The binder covers a surface made mostly of loops on UPF0301 protein AMK74_04885 from Nitrospirota, where positively charged side chains lie among prolines, leucines and aromatic residues. It is an antibody Fv, numbered sequentially along each chain. Every structure and binding outcome described here is computed, not measured.

Target sequence: MNNIDIGNLTNTFLIAVPGLRDPSFARSVVLICDHSKDGAFGLVINRLLLSSFIPLSSSFDIKECKIDIPVYYGGPVKPEQGYVLFASRHDYYPSIKIHDNLILTTAKEILTDISIGKGPEKFLFILGFSGWAPGQLERELMEDSWLIAPSDNRIIFDTPVNERWTATADLIGVDLKRVICRRGSV

Starting design: VH: EVQLVESGGGLIQPGGSLRLSCSASEFTLSDYFMTWVRQAPGKGLEWVSIIDDYGVIDYADSVKGRFSISRDDSRNTLYLQMNSLRAEDTAVYYCARATPSEDGFPGYSAFDIWGQGTMVTVSS VL: QSALTQPPSASGSPGQSVTISCTGTRSDVGYFNFVSWYQQHPGKAPKLIISEVSKRPSGVPARFSGSKSGNRASLTVSGLQTEDEADYYCSSFDVDKYHWVFGTGTKVTVL

Structure prediction before any mutation:
Amino acid sequence: MNNIDIGNLTNTFLIAVPGLRDPSFARSVVLICDHSKDGAFGLVINRLLLSSFIPLSSSFDIKECKIDIPVYYGGPVKPEQGYVLFASRHDYYPSIKIHDNLILTTAKEILTDISIGKGPEKFLFILGFSGWAPGQLERELMEDSWLIAPSDNRIIFDTPVNERWTATADLIGVDLKRVICRRGSV
Amino acid sequence: EVQLVESGGGLIQPGGSLRLSCSASEFTLSDYFMTWVRQAPGKGLEWVSIIDDYGVIDYADSVKGRFSISRDDSRNTLYLQMNSLRAEDTAVYYCARATPSEDGFPGYSAFDIWGQGTMVTVSS
Amino acid sequence: QSALTQPPSASGSPGQSVTISCTGTRSDVGYFNFVSWYQQHPGKAPKLIISEVSKRPSGVPARFSGSKSGNRASLTVSGLQTEDEADYYCSSFDVDKYHWVFGTGTKVTVL
């Protein structure tokens, strides 16, 4: 926790401060899945997109799946690109291990397994992602647009979506009502 | 009962100023997104301004620089200060409360409680 | 400011269904689930009847339903009753312009 490398925030939450007005990120929590000198890749975890309206089988090349599952908004980049974030020891390729019990995959086989009861019990299905160019995330942190918290699987999988923003601030002892922010377009 | 009551409307000449008030009953106004919406006679609804539960403010382009939203938490009252009034500002002004979204978009979804409105007429 | 496009009027007999369209762009209607619908009787304040495209607040009759496809949202009033005669407005948040927008309004007449 206390050894955060500001140049590598992989496996942390970014918490949007109340004054961040970008509609893609207002009151959002972003899990940073990869961060290096080449930029950052993250997924918003507290916004639902299509959970009640589109059967999974009719979207994004998944034809045999007939279950309605929540669809999360991961960010504004490539809004048709799907990701599954999950906590288990299941093997899917390709995948990225964010930490020992948090894995990100683009393998469509995971959705088939979920539909027949063989997939991980704890997962998020996410469309789109959040991207930062080289140096961009570091600049946004210096502008105080984001708070940083350790990732926590309970918040990702067990906390109600509309409570995740305040729950992540609670991890670091921050009362968001007392964060002083200048209003702006971002 | 949960309700909103607007007051302060009236007849004013172009270029004049007017302050509208909106009193909230049986809920804490600062816990919600609060908004002003107006309706010109015989016309549709037009969003005017918002103040959210963290104090962040925004305005429609048509009123930016002339109107100012604020609230007084001790009186549980929302205000709209309207300056440099124009004939096109003639409307019934409603205050409204935004409903929280279960999908993680608080204040973006809908306005669930409305006042009965107060009429502002800008005429020479 | 652009308004969302609605038909100026719609009508039906008691017991029939009326569907009202609300057409916008990707940034206001299409991408996110921000569409809401309001009923307004003459001389009265608007009343929320549908939020987040299809969610019905407590106390709103089940004969009101909402949906969307692409950049077009729809409100359906099934089993039309005389008290449903009113003006109906859609609304949404435009993520590119960072503004709420309302529809042009539809007068529903019960024949």

Binder residues are marked VH or VL, and unmarked residues belong to the target. At the start, VH meets Arg21, Arg27, Arg47, Leu48 and the area around Lys177, while VL reaches Arg21, Pro23, Leu49, Tyr73 and Pro79. The starting design is the first running best.

## Mutant 1: VH 103

Built with serine in place of VH Asp103, this mutant is predicted to bind neither more strongly nor more weakly than the running best, and is not kept. Both residues lie against Leu48 and share a backbone-to-backbone hydrogen bond with it, which suggests that the carboxylate is dispensable.

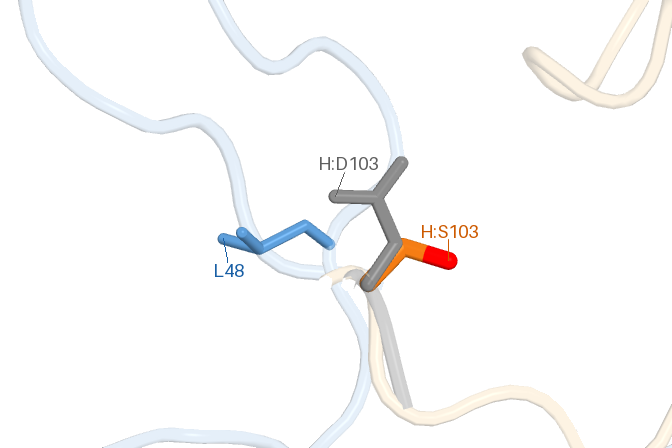
Serine in place of VH Asp103 near Leu48, with the old side chain gray, the new one orange and the target blue. Only one of the repeated predictions is pictured each time, with dashes for its possible hydrogen bonds; the text follows the consensus of the predictions, so the two can differ.

## Mutant 2: VH 103 and 105, VL 32 and 98

This mutant carries serine in place of VH Asp103, tyrosine in place of VH Phe105, tryptophan in place of VL Phe32 and methionine in place of VL Tyr98. It is predicted to bind more avidly and becomes the running best.

VH Tyr105 extends its predecessor's contact with Arg47 to Ala26 and Arg27, and VL Trp32 adds Arg47 to Leu49 and Tyr73. Aromatic rings stack well against arginine, which may help. VL Met98 still meets Arg21 and Pro23, VH Ser103 keeps the backbone bond to Leu48, and VH Ser101 gains a backbone hydrogen bond to Asn162. This comparison cannot apportion the credit.

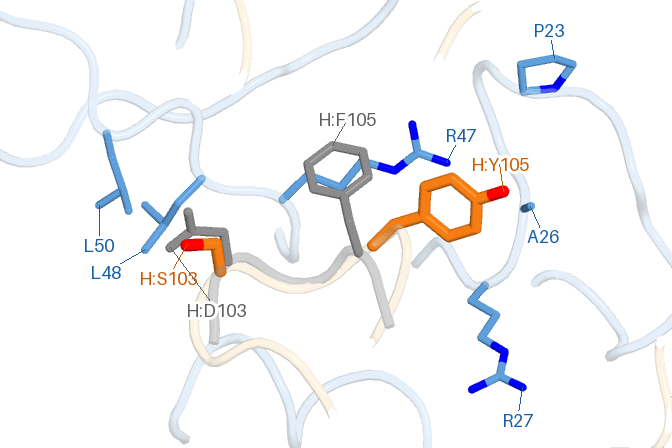
Serine in place of VH Asp103 and tyrosine in place of VH Phe105, with Ala26, Arg27, Arg47 and Leu48.

## Mutant 3: VL 32

Once proline is in place of VL Trp32, in CDR-L1, the modelled interaction is undermined. Steady contact with Arg47, Leu49 and Tyr73 disappears, as do the hydrogen bonds from VL Asn33 to the Leu49 backbone and from VH Ser101 to Asn162. Proline probably covers too little surface and may also distort the loop.

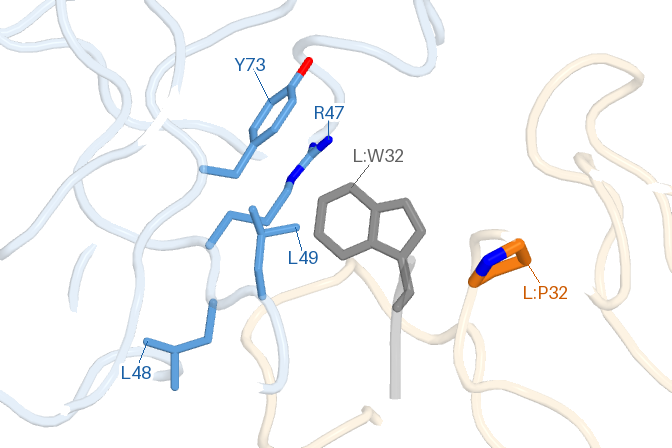
Proline in place of VL Trp32, with Arg47, Leu49 and Tyr73.

## Mutant 4: VL 31

With proline in place of VL Tyr31, predicted recognition of the target is poorer. The tyrosine rests on Leu49 and Tyr73, whereas proline makes no lasting contact. VL Trp32 also loses Arg47, and the VL Asn33 and VH Ser101 hydrogen bonds break, suggesting a disturbance that spreads beyond the missing ring.

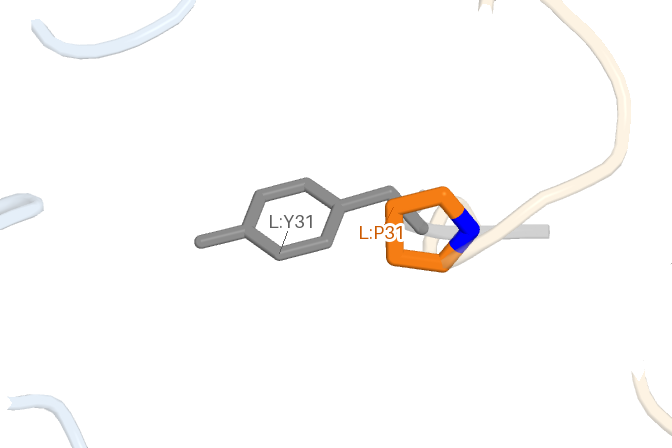
Proline in place of VL Tyr31, with the old binder laid onto the new pose.

## Mutant 5: VH 98

The predicted effect of glycine in place of VH Ala98 is stronger binding, and this mutant becomes the running best. Neither residue, at the base of CDR-H3, steadily touches the target, and the contact gained lies elsewhere, between VL Met98 and Asp22. Glycine may let the loop settle differently, but the contacts do not establish a cause.

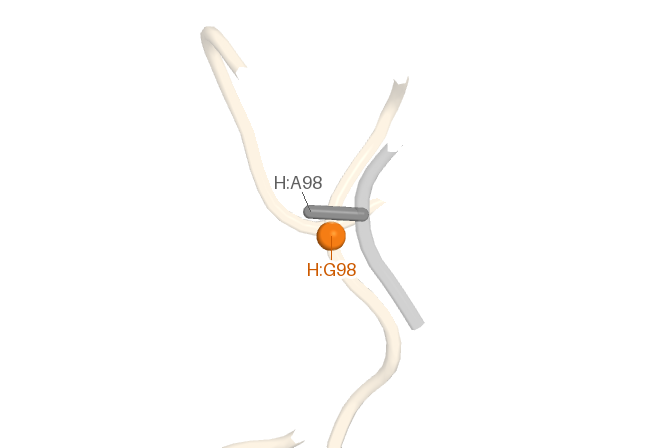
Glycine in place of VH Ala98.

## Mutant 6: VH 30, 103 and 105, VL 33

Built with asparagine in place of VH Ser30, tyrosine in place of VH Ser103, glutamine in place of VH Tyr105 and methionine in place of VL Asn33, this mutant is predicted to be a far weaker binder.

VH Asn30 gains a backbone hydrogen bond to Lys177, and VH Tyr103 spreads over Leu48, Leu50 and Ser51. However, VH Gln105 only grazes Ala26, Arg27 and Arg47, and VL Met33 trades the hydrogen bond to Leu49 for contact with Leu50. These losses may outweigh the gains, although no substitution is isolated.

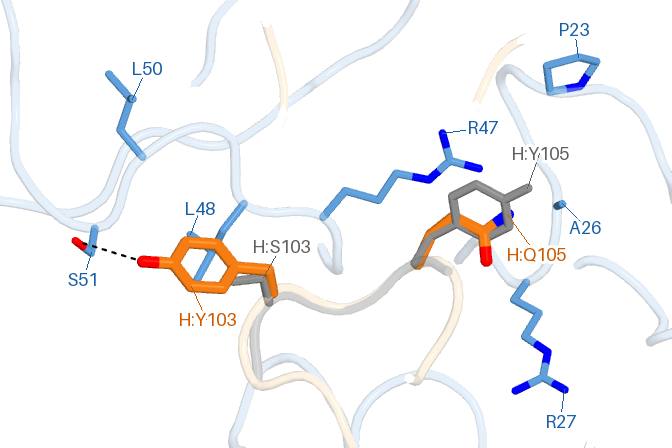
Tyrosine in place of VH Ser103 and glutamine in place of VH Tyr105, with Arg27, Arg47, Leu48, Leu50 and Ser51.

## Mutant 7: VH 102

The mutant with aspartate in place of VH Glu102 is expected to bind about as well as the running best, and is not kept. Both acids merely brush Leu48, Val161 and Asn162, so shortening the side chain presumably costs little.

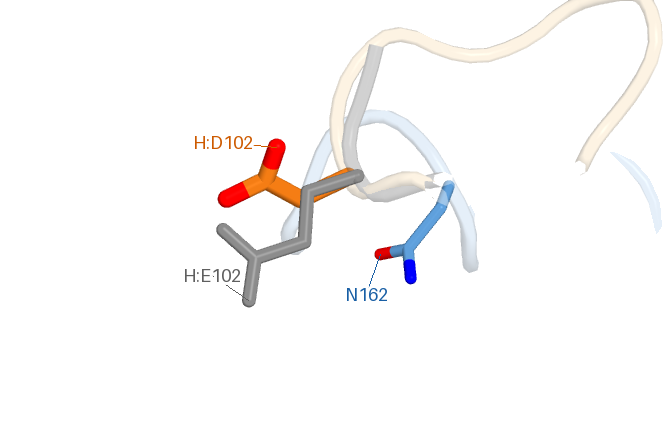
Aspartate in place of VH Glu102, near Asn162.

## Mutant 8: VH 101

Once isoleucine is in place of VH Ser101, the predicted interaction is weakened. The backbone hydrogen bond to Asn162 is lost, VH Tyr105 leaves Ala26 and Arg27 to bond with the Pro23 backbone, and VL Asn33 releases Leu49. The bulkier, branched side chain may reshape CDR-H3.

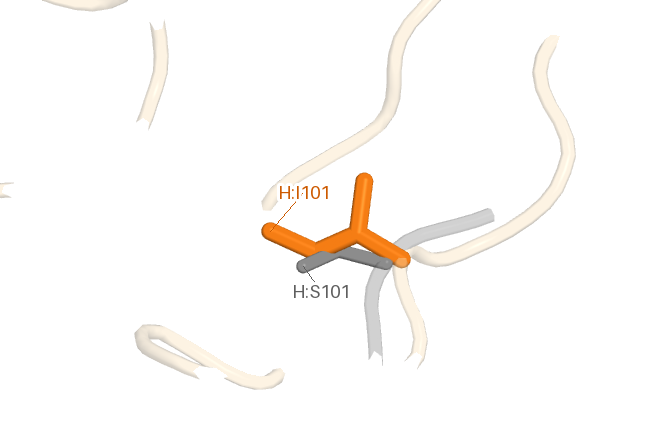
Isoleucine in place of VH Ser101.

## Mutant 9: VH 54, 101 and 105, VL 96

With tryptophan in place of VH Tyr54, phenylalanine in place of VH Ser101, leucine in place of VH Tyr105 and valine in place of VL Asp96, predicted recognition is far poorer. No reliable binding arrangement emerges, so new contacts cannot be read. In the running best, VH Tyr54 nestles among Pro18, Arg27, Trp165, Leu176 and Lys177. Altering it together with CDR-H3 may disturb several footholds at once.

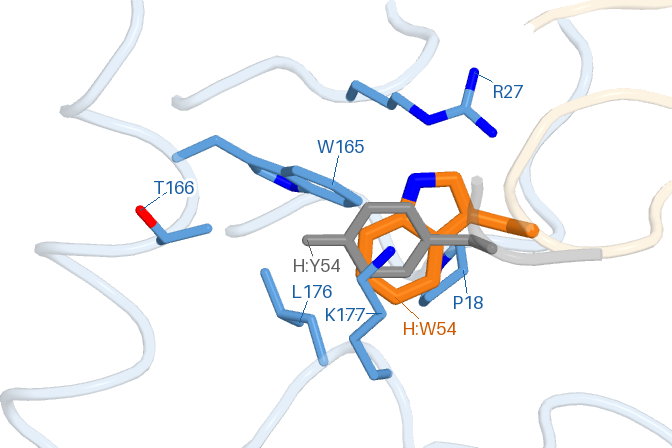
Tryptophan in place of VH Tyr54, with Pro18, Arg27, Trp165, Leu176 and Lys177.

## Mutant 10: VH 33, 52, 103 and 106

The effect of glutamate in place of VH Phe33, phenylalanine in place of VH Asp52, tryptophan in place of VH Ser103 and tryptophan in place of VH Pro106 is predicted to be much weaker binding. The Fv's placement is again uncertain. All the original residues lie by Arg27 or Leu48, and the added rings could crowd this region, but the cause is unresolved.

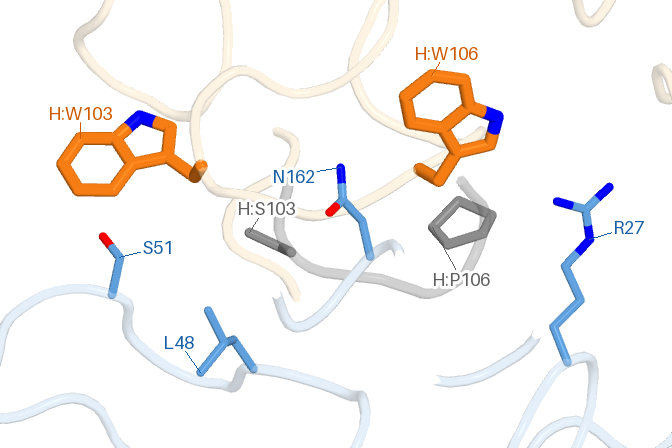
Tryptophans in place of VH Ser103 and VH Pro106, laid onto the earlier design's pose, with Arg27, Leu48, Ser51 and Asn162.

## Mutant 11: VL 32

Built with glycine in place of VL Trp32, this mutant is predicted to be much the weaker binder. Glycine gives up Arg47, Leu49 and Tyr73 and only skims Leu50 and Phe53. The Fv shifts, and VH Tyr105 loses Ala26 and Arg27. Together with the proline result, this suggests that a large ring here holds the binder in position.

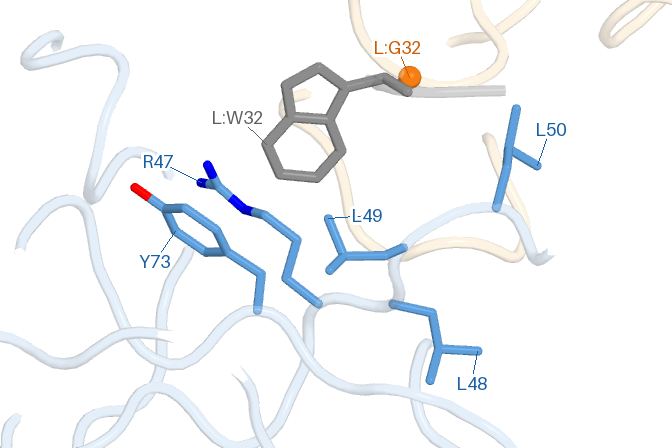
Glycine in place of VL Trp32, with Arg47, Leu49, Leu50 and Tyr73.

## Mutant 12: VH 53

The mutant with tryptophan in place of VH Asp53, in CDR-H2, is expected to bind far less avidly. A salt bridge to Arg27 gives way to a glancing contact with Lys177, and VL loosens its hold on Leu49, Tyr73 and Asp22. Charge pairing appears to suit this position better than aromatic bulk.

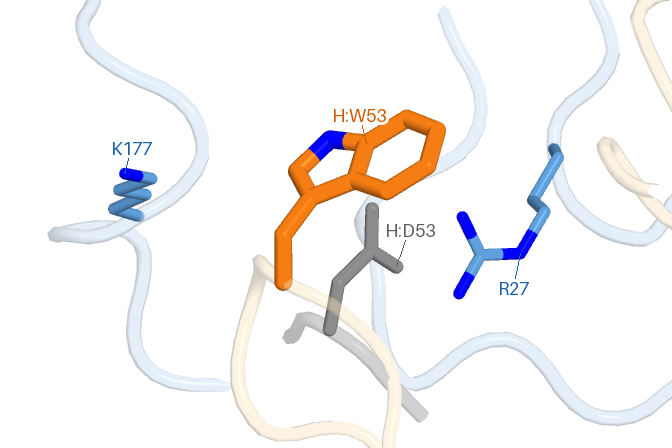
Tryptophan in place of VH Asp53, with Arg27 and Lys177.

## Mutant 13: VL 98

Once phenylalanine is in place of VL Met98, in CDR-L3, the modelled interaction is severely undermined. The ring keeps Arg21 and Pro23 but exchanges Asp22 for Ala26. Flexible methionine may follow this loop better, although so modest a change in contacts does not explain the size of the loss.

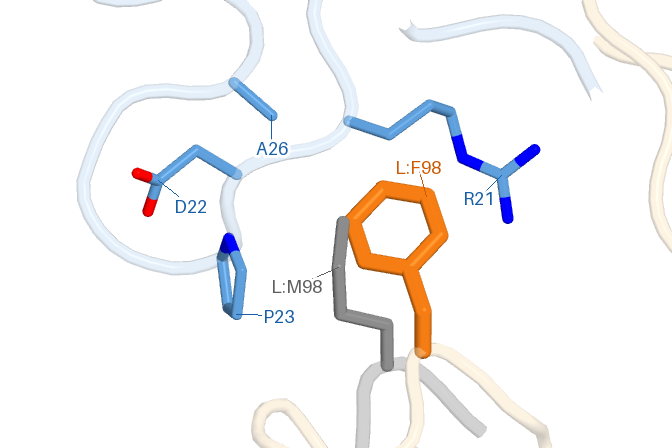
Phenylalanine in place of VL Met98, with Arg21, Asp22, Pro23 and Ala26.

## Mutant 14: VH 33

With glycine in place of VH Phe33, in CDR-H1, predicted recognition is better, and this mutant becomes the running best. The ring's contact with Arg27 vanishes, and VL Met98 loses Asp22, so these changes do not account for the gain. One possibility is that Arg27 has more room to engage the acidic CDR-H2 loop.

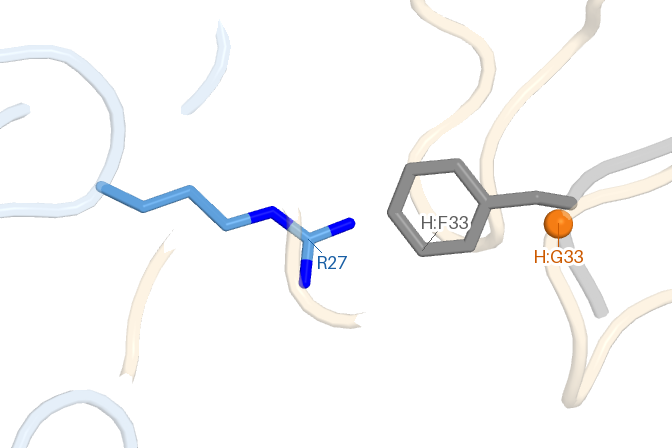
Glycine in place of VH Phe33, beside Arg27.

## Mutant 15: VL 98

The effect of tyrosine in place of VL Met98, restoring the starting residue, is predicted to be far weaker binding. Tyrosine keeps Arg21 but moves from Pro23 to Ala26. In CDR-H3, VH Glu102 and VH Gly104 lose their backbone bonds to Asn162 and Asn46. As with phenylalanine, a rigid ring seems to fit poorly, and the result supports a contribution from methionine in mutant 2.

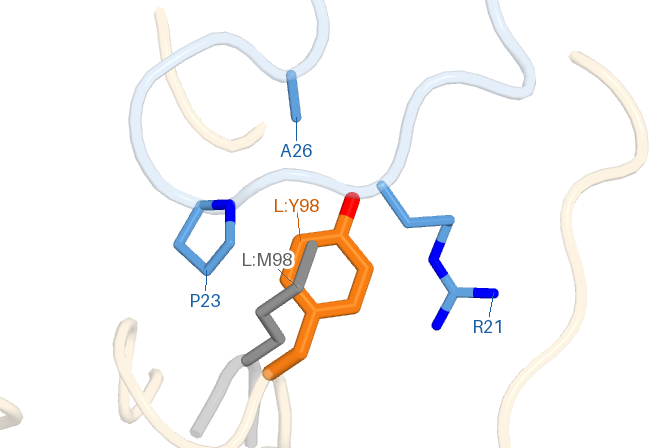
Tyrosine in place of VL Met98, with Arg21, Pro23 and Ala26.

## Mutant 16: VH 52, 53 and 54, VL 26

Built with serine in place of VH Asp52, threonine in place of VH Asp53, glutamate in place of VH Tyr54 and histidine in place of VL Arg26, this mutant is predicted to bind far more weakly. The model cannot place it with confidence. Removing the aspartates that pair with Arg27, along with the ring beside Trp165 and Leu176, probably matters more than changing VL Arg26, which only grazes Pro79.

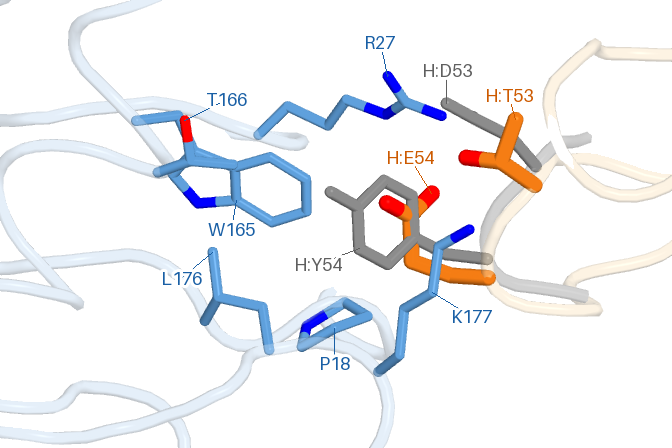
Threonine in place of VH Asp53 and glutamate in place of VH Tyr54, laid onto the earlier design's pose, with Pro18, Arg27, Trp165, Leu176 and Lys177.

## Mutant 17: VL 95

The mutant with methionine in place of VL Val95 is expected to bind about as well as the running best, and is not kept. Either side chain touches Pro23 and Arg47 only lightly, consistent with a peripheral position.

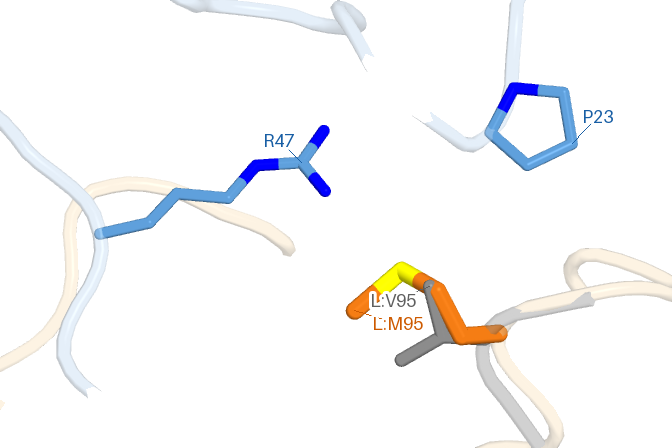
Methionine in place of VL Val95, with Pro23 and Arg47.

## The resulting design

Mutant 14 is the best design overall, with a confidently modelled interface and far better predicted binding than the start. It carries VH Gly33, Gly98, Ser103 and Tyr105, and VL Trp32 and Met98.

Final design: VH: EVQLVESGGGLIQPGGSLRLSCSASEFTLSDYGMTWVRQAPGKGLEWVSIIDDYGVIDYADSVKGRFSISRDDSRNTLYLQMNSLRAEDTAVYYCARGTPSESGYPGYSAFDIWGQGTMVTVSS VL: QSALTQPPSASGSPGQSVTISCTGTRSDVGYWNFVSWYQQHPGKAPKLIISEVSKRPSGVPARFSGSKSGNRASLTVSGLQTEDEADYYCSSFDVDKMHWVFGTGTKVTVL

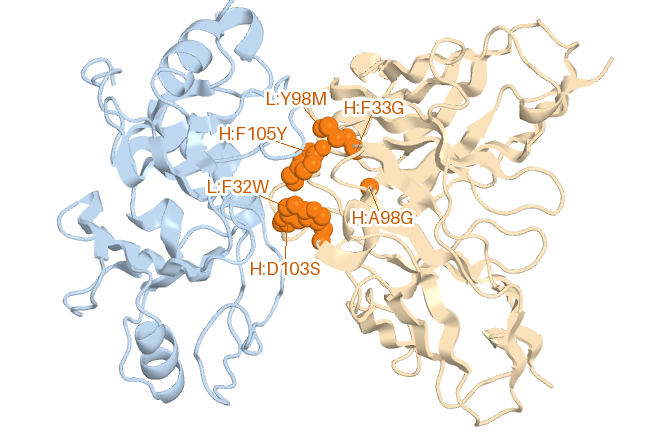
The final complex, with the target pale blue, the binder pale orange and the side chains that differ from the start as orange spheres.

## What the predictions favor

The predictions favor acidic partners for the target's basic residues: VH Asp52 and Asp53 for Arg27, VH Asp58 for Arg21 and VH Asp31 for Lys177. Only VH Asp53 is tested alone. They also favor aromatic cover from VL Tyr31 and Trp32 around Leu49, Arg47 and Tyr73. VH Tyr54 beside Trp165 and Leu176, and VH Tyr105 across Ala26, Arg27 and Arg47, appear to play similar roles, though each is changed only in combination.

Elsewhere, small or flexible residues are preferred: glycine at VH 33 and 98, serine at VH 101 and methionine at VL 98. The best model has hydrogen bonds from CDR-H3 to the backbones of Asn46, Leu48 and Asn162, and from VL Asn33 to that of Leu49. VH 102, VH 103 and VL 95 tolerate the modest single substitutions tried.

The predictions argue against proline at VL 31 or 32, glycine at VL 32, phenylalanine or tyrosine at VL 98, added bulk at VH 101, and trading the charge at VH 53 for a large ring.